The starting design was an antibody Fv seated against a helix and the neighbouring strands of its target, a BON domain-containing protein from Actinomycetes. Every structure and outcome here was predicted by computer, and none was measured in a laboratory.

The target: MPEATYQVRVSGVIPDELLAELHDLTVSVEPPETVLHGSLPDQSAVVGLISRIHGLGLRLIEVRRLPAPEGPGGF

The starting Fv: VH: QVQLVQSGAEVKKPGSSVKVSCKASGGTDGIYIFSWVRQAPGQGLEYLGEVLEVSGTANYNKKFKGRVTITADKSTSTAYMELSSLRSEDTAVYYCARELVVYDEGDTSPDYWGQGTMVTVSS VL: DVVMTQSPLSLPVTLGQPASISCRSSQSVTSSEGIHYLNWFQQRPGQSPRRLIYKASNRASGVPDRFSGSGSGTDFTLKISRVEAEDVGVYYCMQGSRNPPTFGQGTKLEIK

Backbone model:
């Protein structure tokens, strides 16, 4: 699975311990929600992230795979 | 062609437990949440909780905390809801629903519902 | 919990006429990005609920275009432009932004 950009919207506060592991993601705290935005390398990384968040008792509001930016056209 | 089939109706005594199953057929190629919602006779809808299929972890409506356990078996595409310490006010139709958690931006997020399971609690 | 309040609770409508159902939440269900986590469900007599509208205004797959949704923040509306006999049932709004998700009381639509 190719690398892709995701937005993960979470109800609640993500612990600092997990936040420290998310250095490749932009974290926006929009109480009572947290939004994670950024690139994840494959589906296993997505599954690992959301499983860990959900396992902490936090509710996943939605997880969106964002469309790839249009690449340069080539001929 | 996703179809959710729930286990059959149950008659239970107060203080006992009930476990309802919900098996999805088709649409196995995603990351899903199963949700459980109930409806007392002539009443509205009430959320019980949900389970992330891939991890088996669950989140609950705090109103039912301590009485409800929701689980999933990814290998069979089946979710379970167990409600303990049953009371007469738990008499309701119990529905499961499944939806994609991870989806492409701009896609429709379809939900599929089971047929409902009547649970009757009477002495 | 976010309280969802529907009005009216009973809605008798003449076939072919418009219908409108209001849903108000006790807290905003709109994100800072303008995403409305507000759903509308239809439950026909004797059937399971089905989603009609998600994110306030998007029709789910297979839902006729006579159904439309609008609103933001705490105030949302479901409209049926021309009521048909098959539209009889109970309509619920539901918010999905706060835990737990909560439903309105339901609006029973019936043909008079």
């Amino acid at each position: 699975m190719p690398e892709a950009t995701y937005q993960v919207r979470v109800s609640g506060v993500i612990p600092d311990e997990l936040l420290a592991e998310l250095h490749d993601l932009t974290v926006s705290v929009e109480p009572p929600e947290t939004v994670l935005h950024g690139s994840l390398p494959d589906q296993s990384a997505v599954v690992g992230l959301i499983s860990r968040i959900h396992g902490l008792g936090l509710r996943l509001i939605e997880v969106r795979r964002l469309p790839a930016p249009e690449g340069p056209g080539g001929f | 062609q996703v179809q959710l089939v729930q286990s059959g109706a149950e008659v239970k005594k107060p203080g006992s437990s009930v476990k309802v199953s919900c098996k999805a057929s088709g649409g196995t190629d995603g990351i899903y949440i199963f949700s459980w919602v109930r409806q007392a006779p002539g009443q509205g809808l009430e959320y019980l909780g949900e389970v992330l299929e891939v991890s088996g972890t669950a989140n609950y409506n705090k109103k039912f905390k301590g009485r409800v356990t929701i689980t999933a078996d990814k290998s069979t595409s089946t979710a379970y809801m167990e409600l303990s310490s049953l009371r007469s006010e738990d008499t309701a139709v119990y529905y499961c629903a499944r939806e994609l958690v991870v989806y492409d931006e701009g896609d429709t997020s379809p939900d599929y519902w089971g047929q409902g399971t009547m649970v009757t609690v009477s002495s | 919990d976010v309280v969802m309040t529907q009005s009216p609770l009973s809605l008798p409508v003449t076939l072919g006429q418009p219908a409108s159902i209001s849903c108000r939440s006790s807290q905003s269900v709109t994100s800072s990005e303008g995403i409305h986590y507000l759903n509308w469900f239809q439950q026909r007599p004797g059937q399971s609920p089905r989603r009609l509208i998600y994110k306030a205004s998007n029709r789910a797959s297979g839902v006729p275009d006579r159904f439309s949704g609008s609103g933001s923040g705490t105030d949302f509306t479901l409209k049926i432009s021309r009521v048909e006999a098959e539209d009889v049932g109970v309509y619920y709004c539901m918010q999905g932004s706060r835990n737990p998700p909560t439903f309105g009381q339901g609006t029973k639509l019936e043909i008079k």

Binder residues are marked HC or LC, for heavy or light chain, and unmarked residues are the target's. Numbering runs sequentially along each chain.

HC CDR2 lay against the helix around His54, while HC CDR3 paired its backbone with Val63 and Arg65. The LC loops reached Arg9, Glu30 and Glu62, and both chains met at Arg59. Each step was made on, and compared with, the best design so far, which we'll call the template.

We begin with HC Ile31Trp and HC Leu52Arg. The isoleucine had rested on Gln43, the leucine on Ile50, Ser51 and His54. With both substitutions present, the predicted hold on the target loosened greatly. No reliable pose emerged, so there were no new contacts to read. A charge against the helix, a bulky ring nearby, or both may have disrupted the fit.

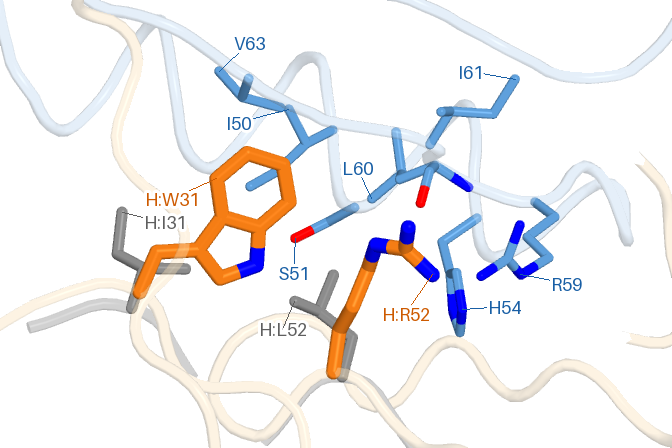
HC Ile31Trp and HC Leu52Arg are laid onto the template's pose near Ile50, Ser51 and His54, with old side chains gray, new ones orange and target residues blue. The close-ups each come from a single predicted structure, whose polar contacts are dashed; the text goes by what most predictions agree on, which may be fewer bonds.

Next came LC Lys55Asp and LC Arg98Ile. The lysine had formed a salt bridge with Glu62, close to the like charge of Arg64, and the arginine had leaned on Pro32. The modelled interface was plausibly as stable as before, and the template stayed. Isoleucine still met Pro32, while aspartate found no steady partner. Losing an attraction and a repulsion together may have balanced out.

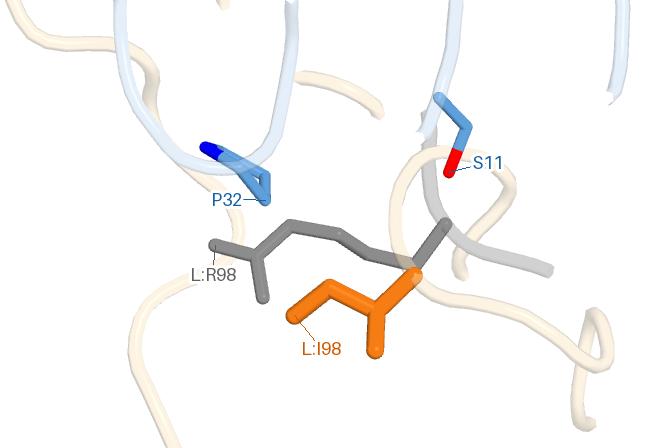
LC Arg98Ile is shown with Ser11 and Pro32.

LC Ile35Leu altered a residue that only grazed Arg9, Glu62 and Arg64. In this variant, predicted recognition was intact, leaving the template unchanged. Leucine brushed Arg9 alone, so probably little depended on which isomer sat at this edge.

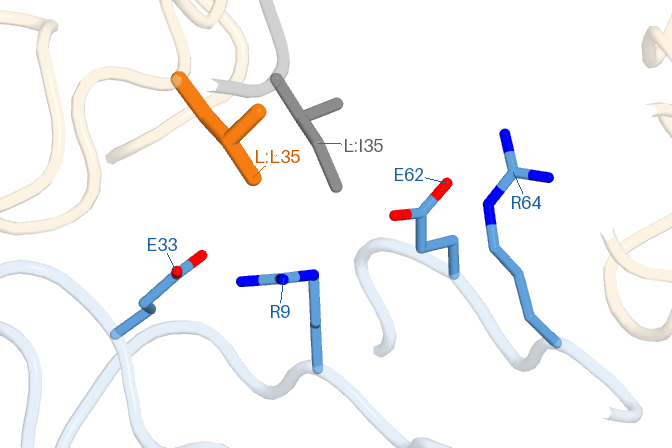
LC Ile35Leu appears near Arg9, Glu62 and Arg64.

HC Ile31Leu made the same exchange at the CDR1 residue resting on Gln43. With leucine there, the binder was expected to hold about as firmly, and the template was kept. The side chain shifted to Val47 and HC Val102 reached Tyr6, but HC Val101 lost its backbone bond to Val63, apparently an even trade.

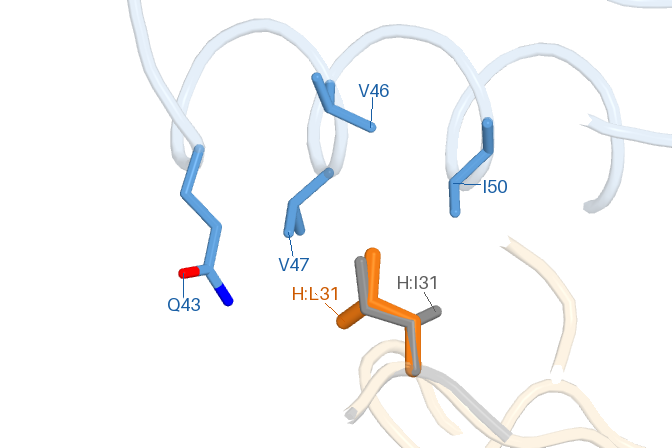
HC Ile31Leu is drawn beside Gln43, Val47 and Ile50.

The following step combined HC Val101Tyr and HC Val102Leu in CDR3. Both valines had engaged Val63, the first through its backbone and the second by packing. The computed interface was plausibly far less stable, and the pair was dropped. Tyrosine lay against Leu60 and Val63 and bonded to the Leu60 backbone, but leucine scarcely reached Val63. Both HC Tyr101 and HC Tyr103 lacked backbone bonds to Val63, suggesting that the added bulk had pried the loop from the strand.

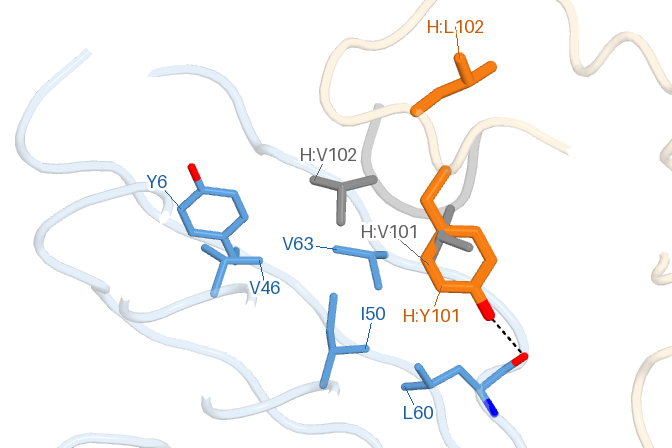
HC Val101Tyr and HC Val102Leu are shown with Tyr6, Leu60 and Val63.

HC Glu50Gln and LC Ser32Asn replaced a salt bridge partner of Arg59 and a hydrogen bond partner of Glu30, respectively. Predicted recognition was poorer, so neither was kept. Glutamine bonded to His54 and lay against Arg59, while asparagine merely rested on Glu30. Removing the charge opposite Arg59 was a likely cost, though the lost serine bond could also have mattered.

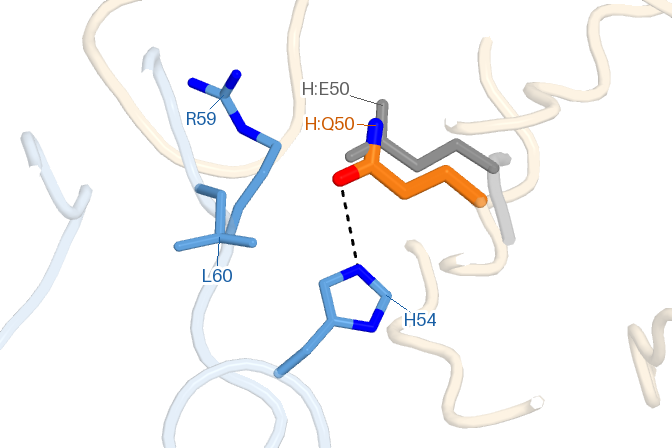
HC Glu50Gln appears with His54, Arg59 and Leu60.

HC Val101Leu returned to the residue whose backbone paired with Val63. Provided this leucine was present, the predicted hold tightened, and the variant became the template. The backbone bond survived, and the side chain now nestled against Leu60, Glu62 and Val63. Leucine seemed long enough to add packing without disturbing the pairing, as the earlier tyrosine and leucine combination had.

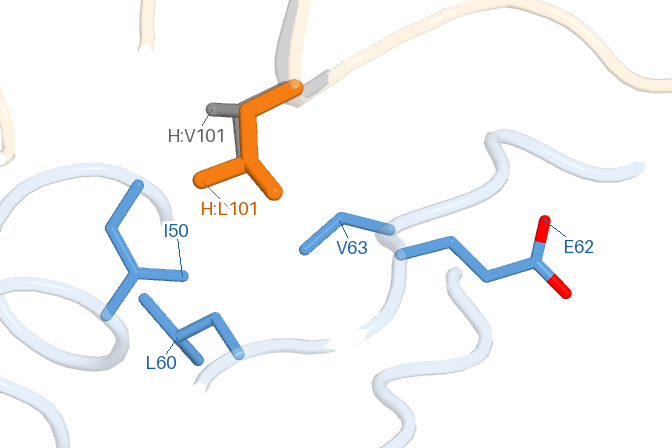
HC Val101Leu is drawn among Ile50, Leu60, Glu62 and Val63.

Then came HC Asp111Leu and LC Ser97Leu, one in each CDR3. The aspartate had no lasting target contact, and the serine's backbone had bonded to Ser11. The modelled interface was plausibly more stable, and both were carried forward. HC Leu111 stayed off the target, LC Leu97 skimmed Ser11, Glu33, Arg59 and Ile61, and LC Asn99 gained a hydrogen bond to Arg59. The loops may have settled more favorably, but neither substitution could be credited alone.

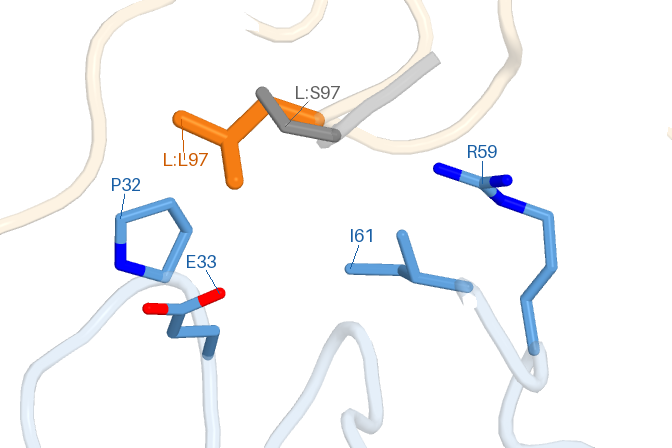
LC Ser97Leu is shown near Pro32, Glu33, Arg59 and Ile61.

HC Ile33Trp and LC Ser32Thr changed both CDR1 loops, where the isoleucine had lightly touched His54 and the serine now rested on Glu30. Recognition was predicted to be poorer, and the template stood. Tryptophan reached Leu60 and threonine bonded to Glu30, yet HC Glu50 lost its packing against Arg59, HC Ser55 left Ser51, and HC Asn59 lost its bond to His54. The large ring perhaps displaced HC CDR2.

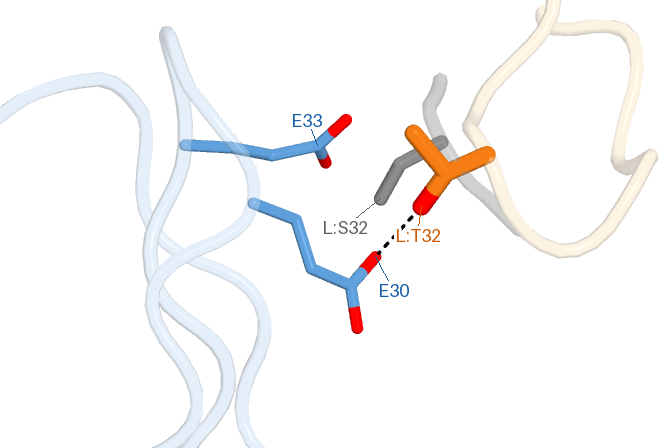
LC Ser32Thr appears beside the target's Glu30 and Glu33.

HC Val102Gln came with LC Glu33Tyr. The valine had sat against Val63, and the glutamate had formed a salt bridge with Arg9. With both in place, the expected hold was much the same, and neither was adopted. Glutamine kept the Val63 contact and bonded to Gln43, while tyrosine lay on Glu30 and Val35. These gains may have offset the lost salt bridge.

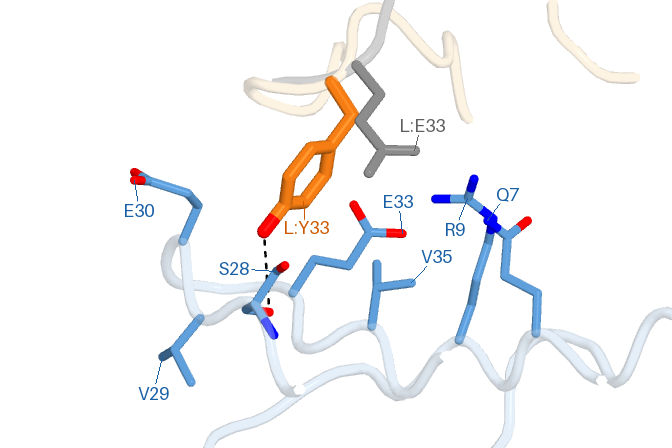
LC Glu33Tyr is drawn with Arg9, Glu30 and Val35.

HC Phe34Val in CDR1 and HC Thr108Glu in CDR3 involved residues with no steady target contact. The computed interface was plausibly more stable, making this the new template. Neither new side chain engaged the target, although His54 gained a hydrogen bond from HC Glu50 and packing from HC Thr57. An indirect effect on loop shape was possible, but the contacts did not settle the cause.

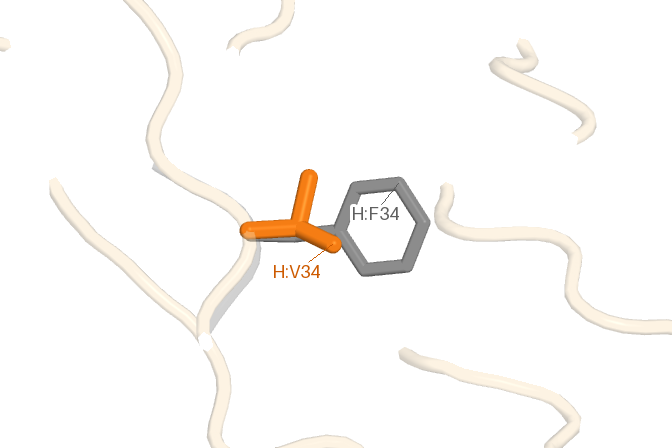
HC Phe34Val is shown with no target residue close enough to draw.

Another step joined LC Tyr37Lys to LC Pro101Glu. The tyrosine had covered Arg9, Ile61 and Glu62, bonding to both charged residues, and the proline had rested on Arg59. Predicted recognition was poorer, and the pair was set aside. Lysine kept Ile61 and formed a salt bridge with Glu62, as glutamate did with Arg59. Charges must shed water to enter an interface, and these bridges may not have repaid that cost and the loss of the ring.

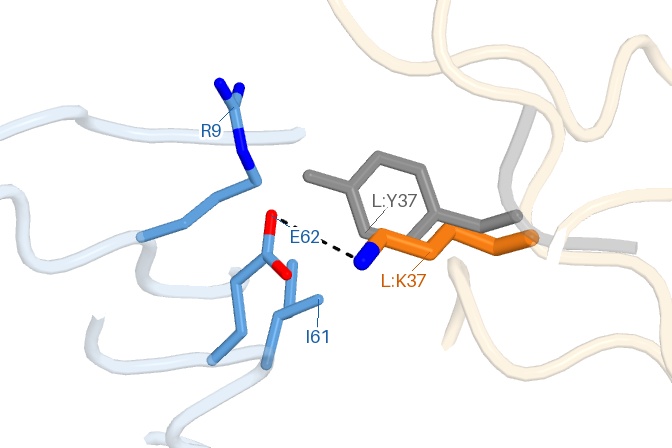
LC Tyr37Lys appears with Arg9, Ile61 and Glu62.

LC Ser31Gly and LC Pro101Leu replaced a CDR1 serine that grazed Arg9 and Glu33 and the same CDR3 proline on Arg59. Provided both were present, the predicted hold tightened, and they entered the template. Leucine lay against Arg59, and glycine only brushed Glu30 and Glu33. LC Ser32 gained bonds to Arg9 and Glu33, while LC Tyr37 traded Arg9 for Glu33. Glycine may have let its loop adjust, or leucine may have better covered the arginine's hydrocarbon stem.

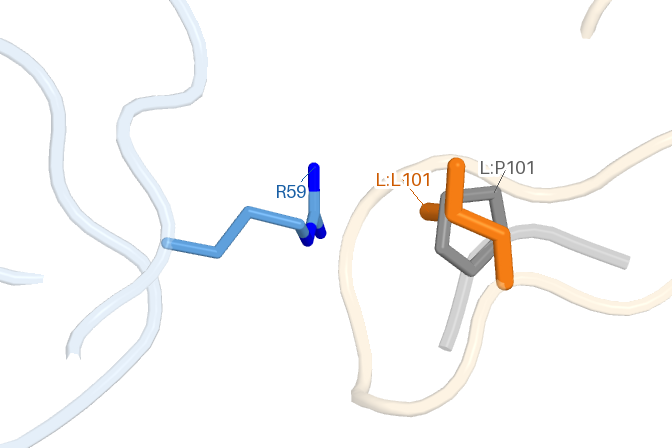
LC Pro101Leu is drawn beside Arg59.

HC Glu50Tyr and LC Leu101Ile both altered residues lying against Arg59, with the glutamate also bonded to His54. The modelled interface was plausibly less stable, so the template remained. Both new residues still met Arg59, and tyrosine bonded to His54 and the Leu60 backbone, but HC Thr57 lost its backbone bond to His54. As with glutamine earlier, removing the negative charge may have hurt, though again a second substitution clouded the reading.

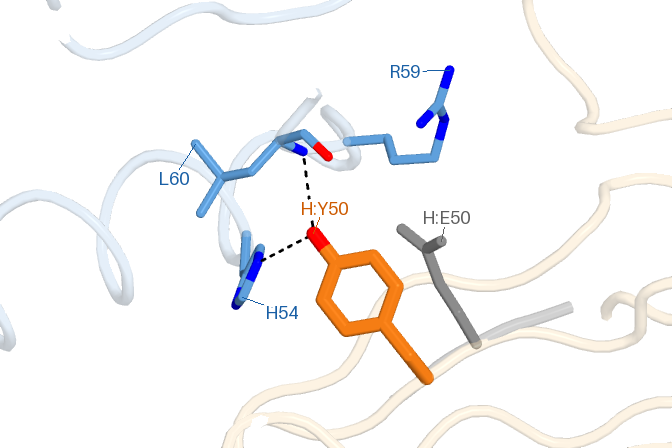
HC Glu50Tyr is shown with His54, Arg59 and Leu60.

HC Ile31Leu reappeared alongside HC Glu105Ser. The isoleucine now rested on Ile50, while the CDR3 glutamate formed a salt bridge with Arg64, paired backbones with Arg65 and touched Leu66 and Pro67. With both substitutions, the predicted hold was about level, and the template was retained. Leucine spanned Val47 and Ile50. Serine kept the backbone pairing and hydrogen bonded to Arg64, which probably softened the loss of charge.

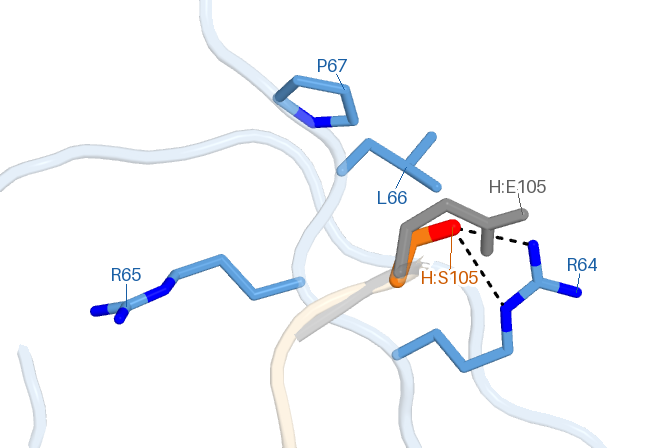
HC Glu105Ser appears along Arg64, Arg65, Leu66 and Pro67.

HC Asn59His was paired with LC Leu97Asn. The CDR2 asparagine had bonded to His54 and the Leu58 backbone and touched Gly57. The leucine had rested on Pro32, its backbone bonded to Ser11 and Arg59. Predicted recognition was poorer, and neither was kept. Histidine bonded to the His54 backbone but lost the Leu58 bond, and LC Asn97 retained only the Ser11 bond. LC Arg98 also left Pro32, so either site could have been responsible.

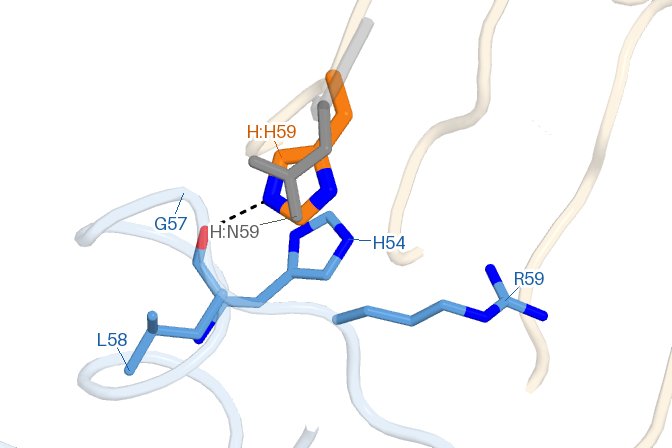
HC Asn59His is drawn with His54, Gly57, Leu58 and Arg59.

The best design therefore carried HC Phe34Val, HC Val101Leu, HC Thr108Glu and HC Asp111Leu, with LC Ser31Gly, LC Ser97Leu and LC Pro101Leu. It was predicted to be far better than the start, with a confidently modelled interface.

Its sequence: VH: QVQLVQSGAEVKKPGSSVKVSCKASGGTDGIYIVSWVRQAPGQGLEYLGEVLEVSGTANYNKKFKGRVTITADKSTSTAYMELSSLRSEDTAVYYCARELLVYDEGDESPLYWGQGTMVTVSS VL: DVVMTQSPLSLPVTLGQPASISCRSSQSVTGSEGIHYLNWFQQRPGQSPRRLIYKASNRASGVPDRFSGSGSGTDFTLKISRVEAEDVGVYYCMQGLRNPLTFGQGTKLEIK

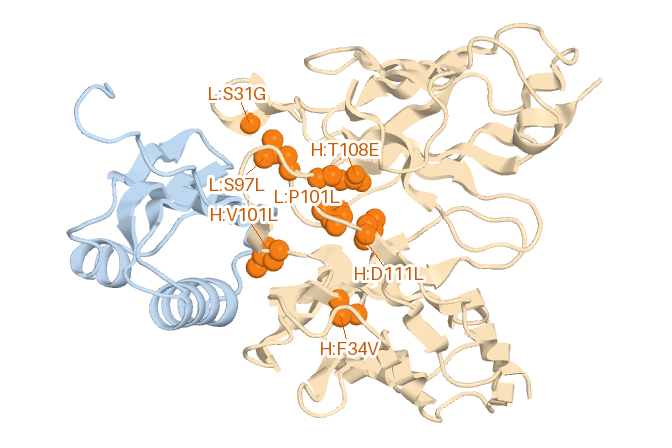
The whole final complex shows the target in pale blue, the binder in pale orange, and side chains that differ from the start as orange spheres.

So what did this target want? Along the strand, the predictions favored HC CDR3 backbone pairing with Val63 and Arg65, carried by HC Leu101, HC Tyr103 and HC Glu105. Leucine at HC 101 was the only gain isolated by a single substitution. At the helix, they favored hydrophobic HC Leu52, with compact, polar HC Thr57 and HC Asn59 bonding to His54. Around Arg59 they favored acidic HC Glu50 and leucines at LC 97 and LC 101, with aromatic LC Tyr37 over Ile61, although these preferences came from paired substitutions.

HC 31, HC 105, LC 35, LC 55 and LC 98 tolerated at least some change. The predictions argued against charge at HC 52, large rings at HC 31, HC 33, HC 50 or HC 101, and added salt bridges at the expense of packing, each seen only in combination. Above all, they favored modest additions that preserved the backbone pairing and the network around His54 and Arg59.